The target is the ethanolamine utilization protein EutP from Bacillota.

Target sequence: MDKIMLVGPVGAGKTTLKQALDGQPLEYSKTQAVEYEGRIIDTPGEFIQHRRFYNSLQNLSTDASIICLVLPANLTGQVYSPTFAMLFSVPVIGVITKIDLSTVEDIEQAEFELKQAGAERIFSISSIEGTGLIELKDFLERGVG

Starting binder sequence: GREEYLRRKAEELVEELAEEAKENDRKKLMMAVNFGAWEVVQEIEPEDRLLFTKLFKEAARDYARRNPSPENRRLAEIVEEIAEAFEKDFSR

In silico complex, binder last:
Amino acid sequence: MDKIMLVGPVGAGKTTLKQALDGQPLEYSKTQAVEYEGRIIDTPGEFIQHRRFYNSLQNLSTDASIICLVLPANLTGQVYSPTFAMLFSVPVIGVITKIDLSTVEDIEQAEFELKQAGAERIFSISSIEGTGLIELKDFLERGVG
Amino acid sequence: GREEYLRRKAEELVEELAEEAKENDRKKLMMAVNFGAWEVVQEIEPEDRLLFTKLFKEAARDYARRNPSPENRRLAEIVEEIAEAFEKDFSR
């Protein structure tokens, strides 16, 4: 089973992203999309704050085919160390959230941070509007295979 | 002062990493260096981060000079590599 591991700080929008990937729409339309139920490995937001939890991140990642580093663009301060992706032996992508609440400069800084952390591909999404979700879903279905 | 505090943090980190260098393969040591340094960086002010990375490189070189060994030379090389990645990140 190809699983997607979500990593990111508290308040990053991981729960909303998980719901969107599980095919539960935020809009009031019929819902039957690709089922991501049981395919998401969610991680506590505090796991990235202290290196004592990094073995736990590595252990969880052994079940994953791809790692998503989630980063809200409107967050003050740097979250991911340079080369953070070295923790993982599978592909790592970046997912910038909350772009509807963020300036262009915030988004550019988030892209720089995720690139320096080692993300191979970066997606920007708005949880409110669903912007970018189709592109992300398409990548996860094709890129994981 | 501020520089003296950062130097002590760098020296303490190097001493901790030198003990790990005796038992770790290269990748494990690189991770220990990277995330050990990141843990210190999170405790200091953003404007001090470039100075800390410079002092960290100095501390590792000085430690290897005072305690010559293949393990400590490798540690200093890895610290140099990781600190330069941090400097590139922090210089933007």

All structures and binding outcomes here are computed predictions, and none has been checked by experiment.

The first trial makes N34K and F35W in the binder's second helix. With both present, its predicted hold on the target loosens greatly. In the starting design, N34 hydrogen-bonds to the target's S81, T83 and P82 backbone, while F35 lies against the target's R51, Y54, F84, M86 and L87. The mutant cannot be placed reliably on the target, so neither larger side chain can be singled out. The starting design remains the parent, the best design so far and the base for new mutations.

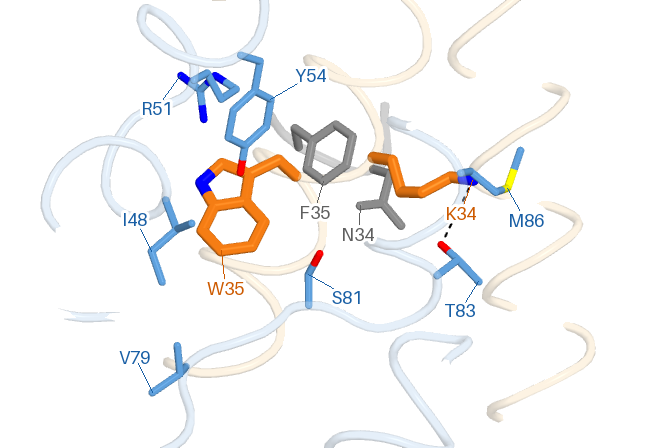
N34K and F35W near the target's R51, Y54, S81, T83 and M86, with old side chains gray, new ones orange and target residues blue. Dashes in these pictures mark polar contacts in a single prediction; a bond that most other predictions lack is treated as absent in the text.

Under F35P and D89R, predicted binding is improved. Proline keeps only the target's R51 and Y54 from the phenylalanine's contacts. In the binder's fourth helix, arginine retains the aspartate's hydrogen bond to target Q78 and adds others to Q116 and the backbones of Y80 and E113. Its reach and hydrogen-donating tip plausibly suit this site, although the gain belongs to the pair. Both mutations are carried forward.

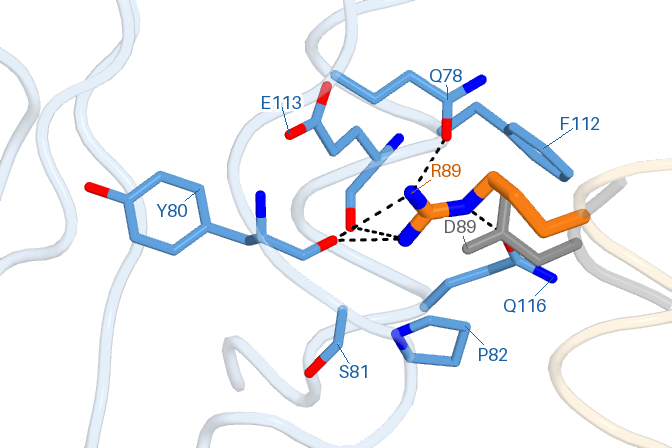
D89R among the target's Q78, Y80, P82, E113 and Q116.

After W38L and A85Y, the binder is expected to hold the target more loosely than the parent does. W38, in the second helix, covers the target loop from Q78 to P82 and hydrogen-bonds to the V79 backbone; leucine reaches only Q78 and S81. The new fourth-helix tyrosine bonds to target Q78 and meets P82, F112 and Q116, apparently without making up for the lost ring.

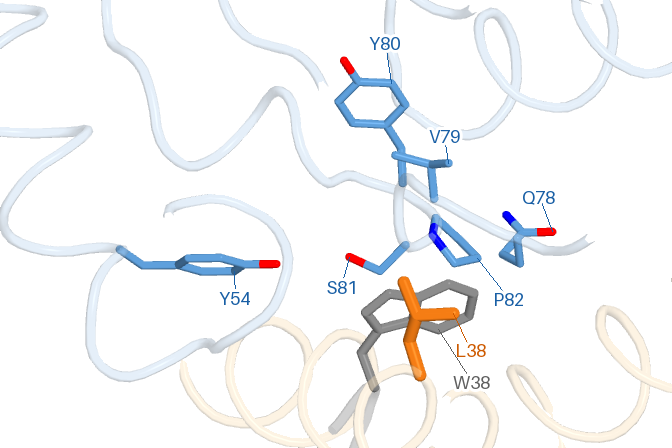
W38L beside the target loop from Q78 to P82.

Provided G36A and K88E are present, the modelled hold tightens. Alanine brings a methyl group from the second helix against target R51, and glutamate in the fourth helix rests on target F112. Their predecessors only grazed these residues, so closer packing may explain the gain, which comes despite a lost salt bridge between binder E20 and target R51. Both mutations join the parent.

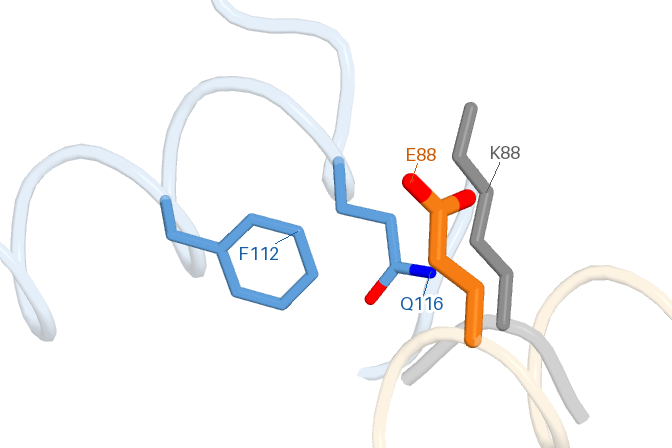
K88E beside the target's F112 and Q116.

Binding under E88K and R89D is predicted to be severely impaired. Both positions revert to their starting residues. Lysine leaves target F112, while aspartate still bonds to target Q78 but gives up the arginine's hydrogen bonds to Q116 and the Y80 backbone. A short carboxylate seems a poor substitute for a long hydrogen-bond donor here.

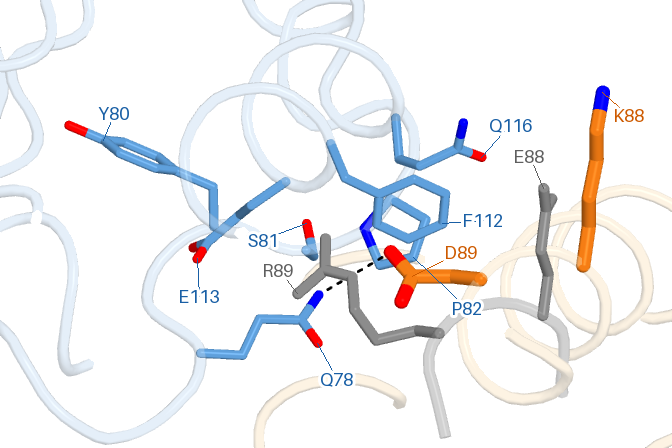
E88K and R89D near the target's Q78, Y80, F112, E113 and Q116.

After K27R and E88R, the binder's computed grip is looser than the parent's. In the second helix, position 27 trades packing against target M86 for a hydrogen bond to its backbone. At position 88, arginine only skims the target's F112, where glutamate had rested. These modest changes do not reveal which mutation is responsible.

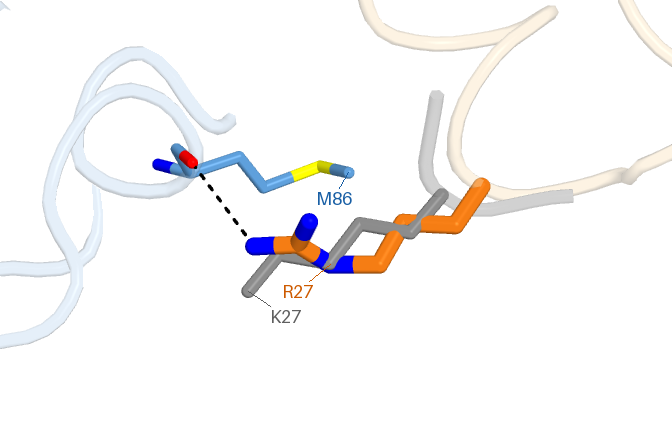
K27R next to the target's M86.

With Q42M and F86Y in place, the hold on the target is predicted to tighten. Q42, in the second helix, hydrogen-bonds to the backbone of target Q78, whereas the flexible, nonpolar methionine lies against that residue. In the fourth helix, tyrosine keeps the phenylalanine's contact with target P82. Packing around Q78 may be the benefit, but the two mutations are not tested apart. Both are kept.

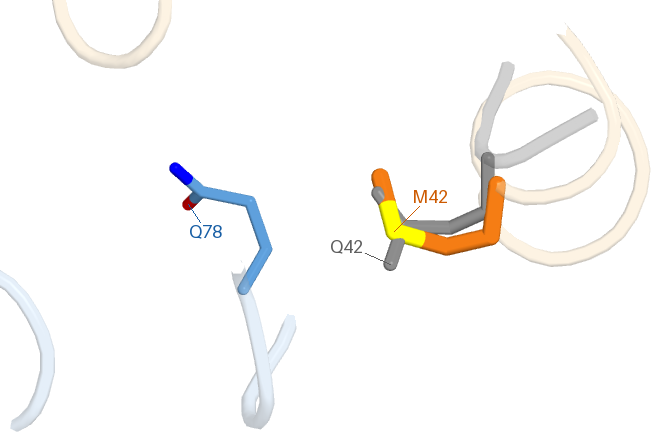
Q42M next to the target's Q78.

Under N34D and A85L, predicted binding is preserved, and the parent stays unchanged. Aspartate has nearly the shape of asparagine and still hydrogen-bonds to the target's S81 and T83, which probably explains why the charge is tolerated. Leucine keeps the alanine's contacts and adds packing against target Q116, with no evident benefit.

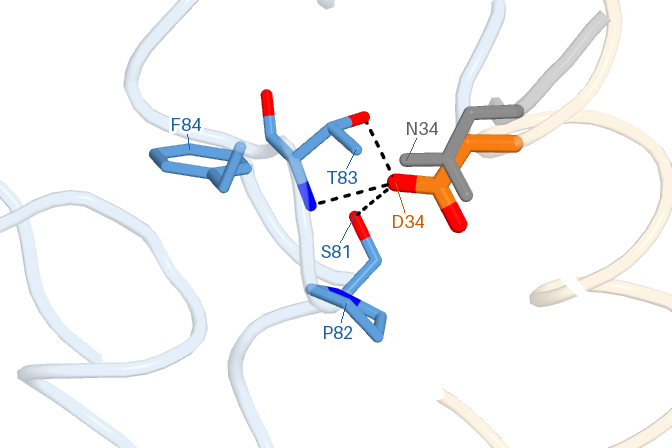
N34D beside the target's S81, P82, T83 and F84.

After A36K and R92Y, the modelled binder holds on about as tightly as the parent does. Lysine still lies against target R51, though it brings like charges together. At the binder's tail, tyrosine simply touches target Q109, where arginine had hydrogen-bonded to it and leaned on F112. Both positions appear permissive, and neither mutation is kept.

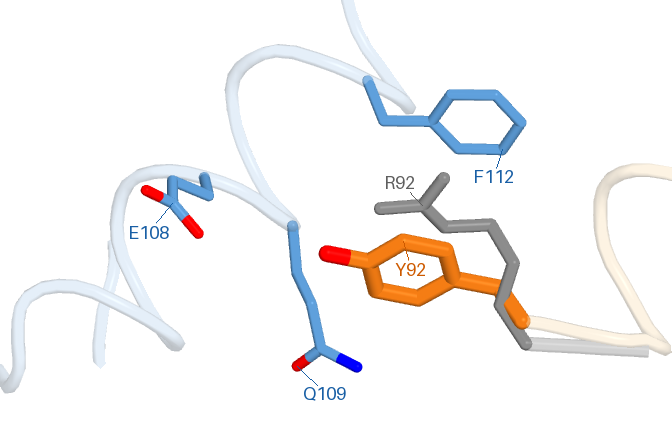
R92Y near the target's E108, Q109 and F112.

Provided A85S and E88K are present, the predicted hold stays about the same, as does the choice of parent. Serine keeps the contact with target P82 and the main-chain hydrogen bond to target Q116. Lysine again slips away from target F112. Since that costs little here, R89D is the likelier cause of the large loss when it accompanies E88K.

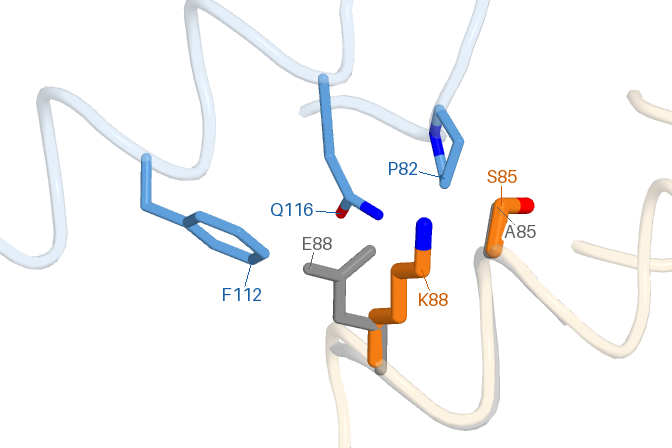
A85S and E88K near the target's P82, F112 and Q116.

Under M30W and W38T, computed binding is greatly impaired. In the second helix, M30 touches only target M86, and tryptophan adds F84 and a hydrogen bond to T83. Threonine at position 38, however, keeps just S81 of the target loop, abandoning Q78, Y80 and P82. As in the W38L trial, new contacts elsewhere do not seem to replace the broad indole ring.

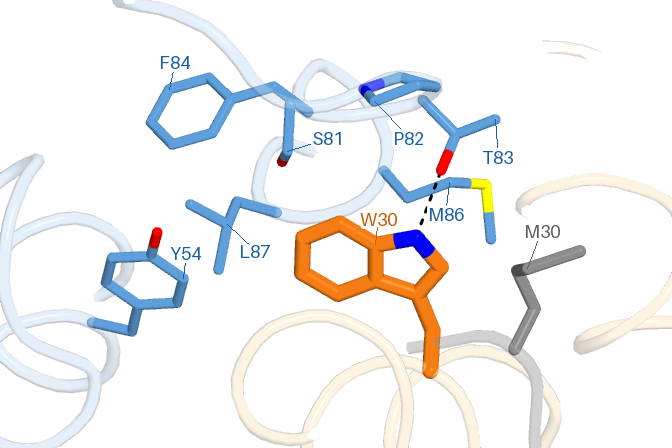
M30W near the target's T83, F84 and M86.

After R89N and F90N, the binder is expected to hold on far more loosely than the parent. Asparagine 89 bonds to target Q78 and touches P82, but falls short of Y80, F112, E113 and Q116. Its neighbour at position 90 makes no lasting contact, where phenylalanine had rested against target Q78. Shrinking both side chains appears to strip the fourth helix of much of its grip.

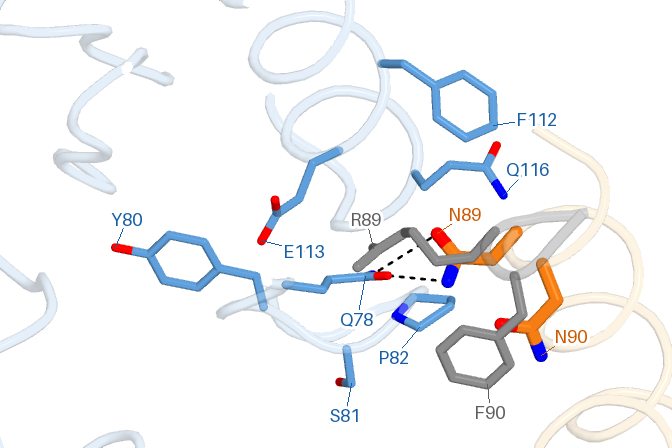
R89N and F90N near the target's Q78, Y80, P82, F112 and Q116.

With M31I and N34L present in the second helix, the predicted hold loosens sharply. Branched isoleucine only brushes target M86, against which methionine had settled. Leucine is close to asparagine in size, but its side chain cannot hydrogen-bond to the target's S81, T83 or P82 backbone. Set beside the tolerated N34D, this suggests that position 34 needs polarity, although M31I may share the blame.

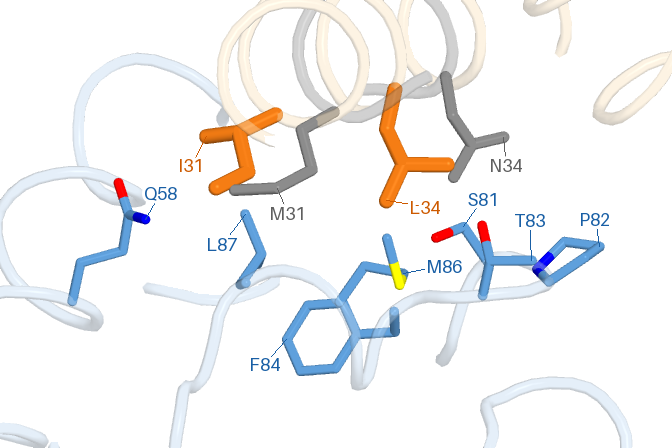
M31I and N34L near the target's S81, P82, T83, M86 and L87.

Binding under W38N and E39S is severely impaired in the prediction. Asparagine hydrogen-bonds to target Q78 and the V79 backbone, but leaves Y80 and P82 without the tryptophan's cover. Next along the second helix, E39 forms a salt bridge with target R51 and bonds to its backbone, whereas serine scarcely reaches it. Either loss could matter.

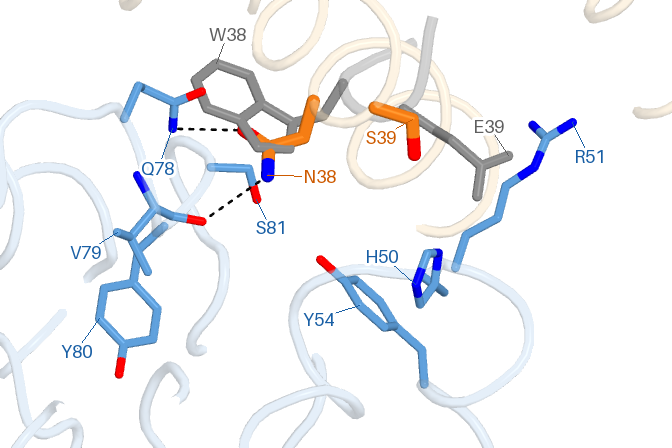
W38N and E39S near the target's R51, Q78, V79, Y80 and S81.

After E88S and R89H, the modelled binder grips much more loosely than the parent. Serine all but loses target F112. Histidine keeps the hydrogen bond to target Q78 and still touches F112 and E113, yet misses the bonds to Q116 and the Y80 backbone. Occupying this site seems insufficient without arginine's reach and bonding pattern.

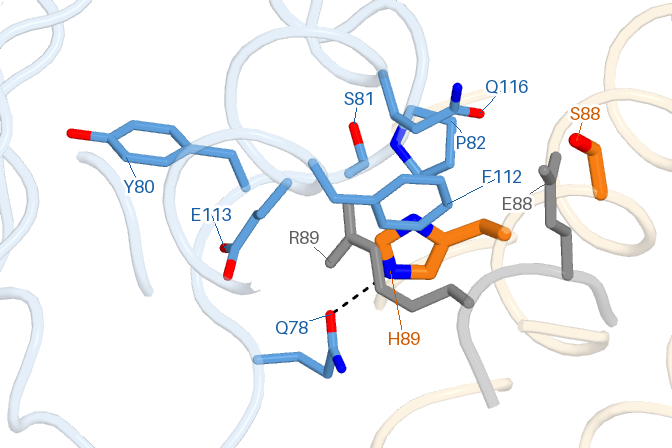
E88S and R89H among the target's Q78, Y80, F112, E113 and Q116.

Provided K27N and R89S are present, the hold is expected to loosen. Asparagine touches target M86 as lysine did, while serine retains only the arginine's hydrogen bond to target Q78, making R89S the likelier cause. The contacts do not explain why this loss is milder than in the other trials that replace R89.

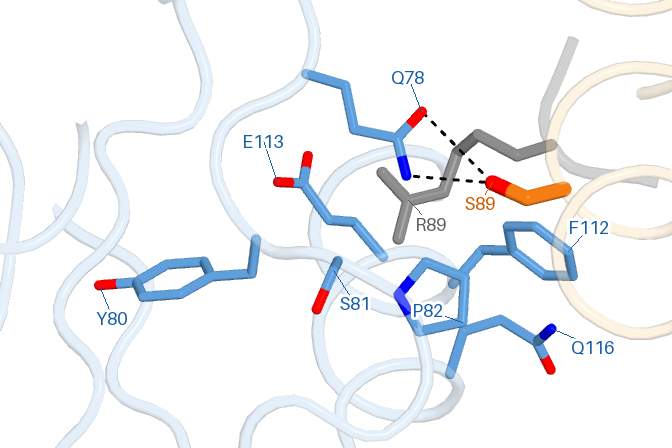
R89S near the target's Q78, Y80, F112, E113 and Q116.

Under A36I and A85G, predicted binding is preserved, and the parent is retained. Isoleucine meets target R51 as alanine did. Glycine gives up the contact with target P82 but keeps the hydrogen bond to Q116. That bond uses the binder's main chain, which may be why glycine, serine and leucine are all accommodated.

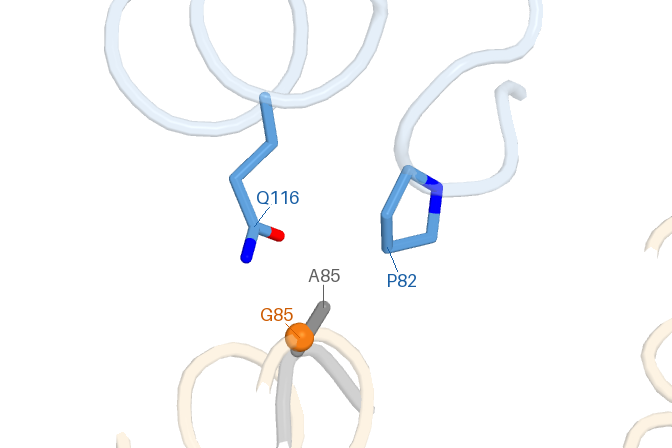
A85G beside the target's P82 and Q116.

After E39V and R92K, the binder is predicted to hold on far more loosely than the parent. Valine touches target R51 but offers neither the glutamate's salt bridge nor its hydrogen bond, and binder P35 also loses contact with R51. Lysine 92 stays against target F112 while dropping the bond to Q109. Because the R92Y trial sheds that same bond without apparent cost, E39V is probably the damaging mutation.

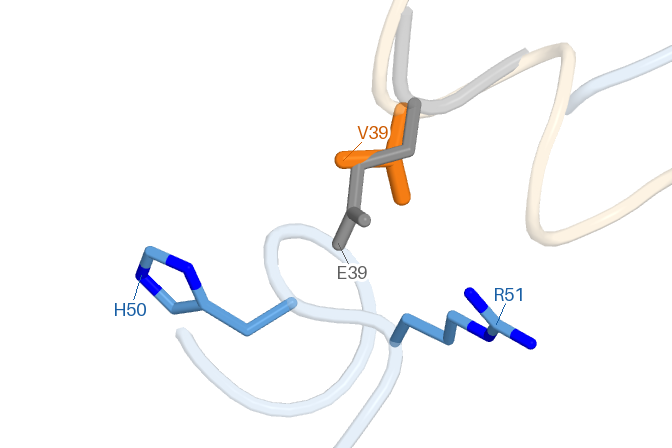
E39V beside the target's H50 and R51.

The best design overall carries F35P, G36A, Q42M, F86Y, K88E and D89R. Its interface is modelled with confidence, and its predicted binding is far better than that of the starting design.

Final binder sequence: GREEYLRRKAEELVEELAEEAKENDRKKLMMAVNPAAWEVVMEIEPEDRLLFTKLFKEAARDYARRNPSPENRRLAEIVEEIAEAYEERFSR

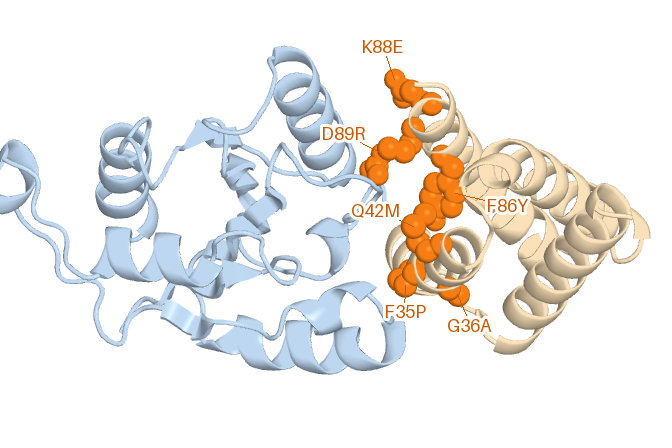
The final complex, with the target pale blue, the binder pale orange and side chains that differ from the start as orange spheres.

The predictions favor a binder that engages EutP's loop from Q78 to T83 with two helices, supported by contacts with the target's R51 and its helix bearing F112 and Q116. Although mutations come in pairs throughout, four binder positions appear to carry the interface. Position 34 calls for a short hydrogen-bonding side chain, asparagine or aspartate, facing target S81 and T83. Position 38 calls for tryptophan spread across the loop, and position 39 for glutamate paired with target R51. Position 89 calls for arginine, long enough to link the target's Q78, Y80 backbone and Q116.

Around these, the favored design sets P35 against target R51 and Y54, M31 against target M86, M42 and F90 against target Q78, and Y86 against target P82, though their separate contributions are unresolved. Binder positions 36, 85 and 92 accept some variety, and 88 tolerates lysine as well as glutamate. The predictions argue against shrinking W38, shortening R89, removing the charge of E39, or putting a nonpolar or long basic residue at 34. In these trials, contacts added elsewhere do not repay such losses.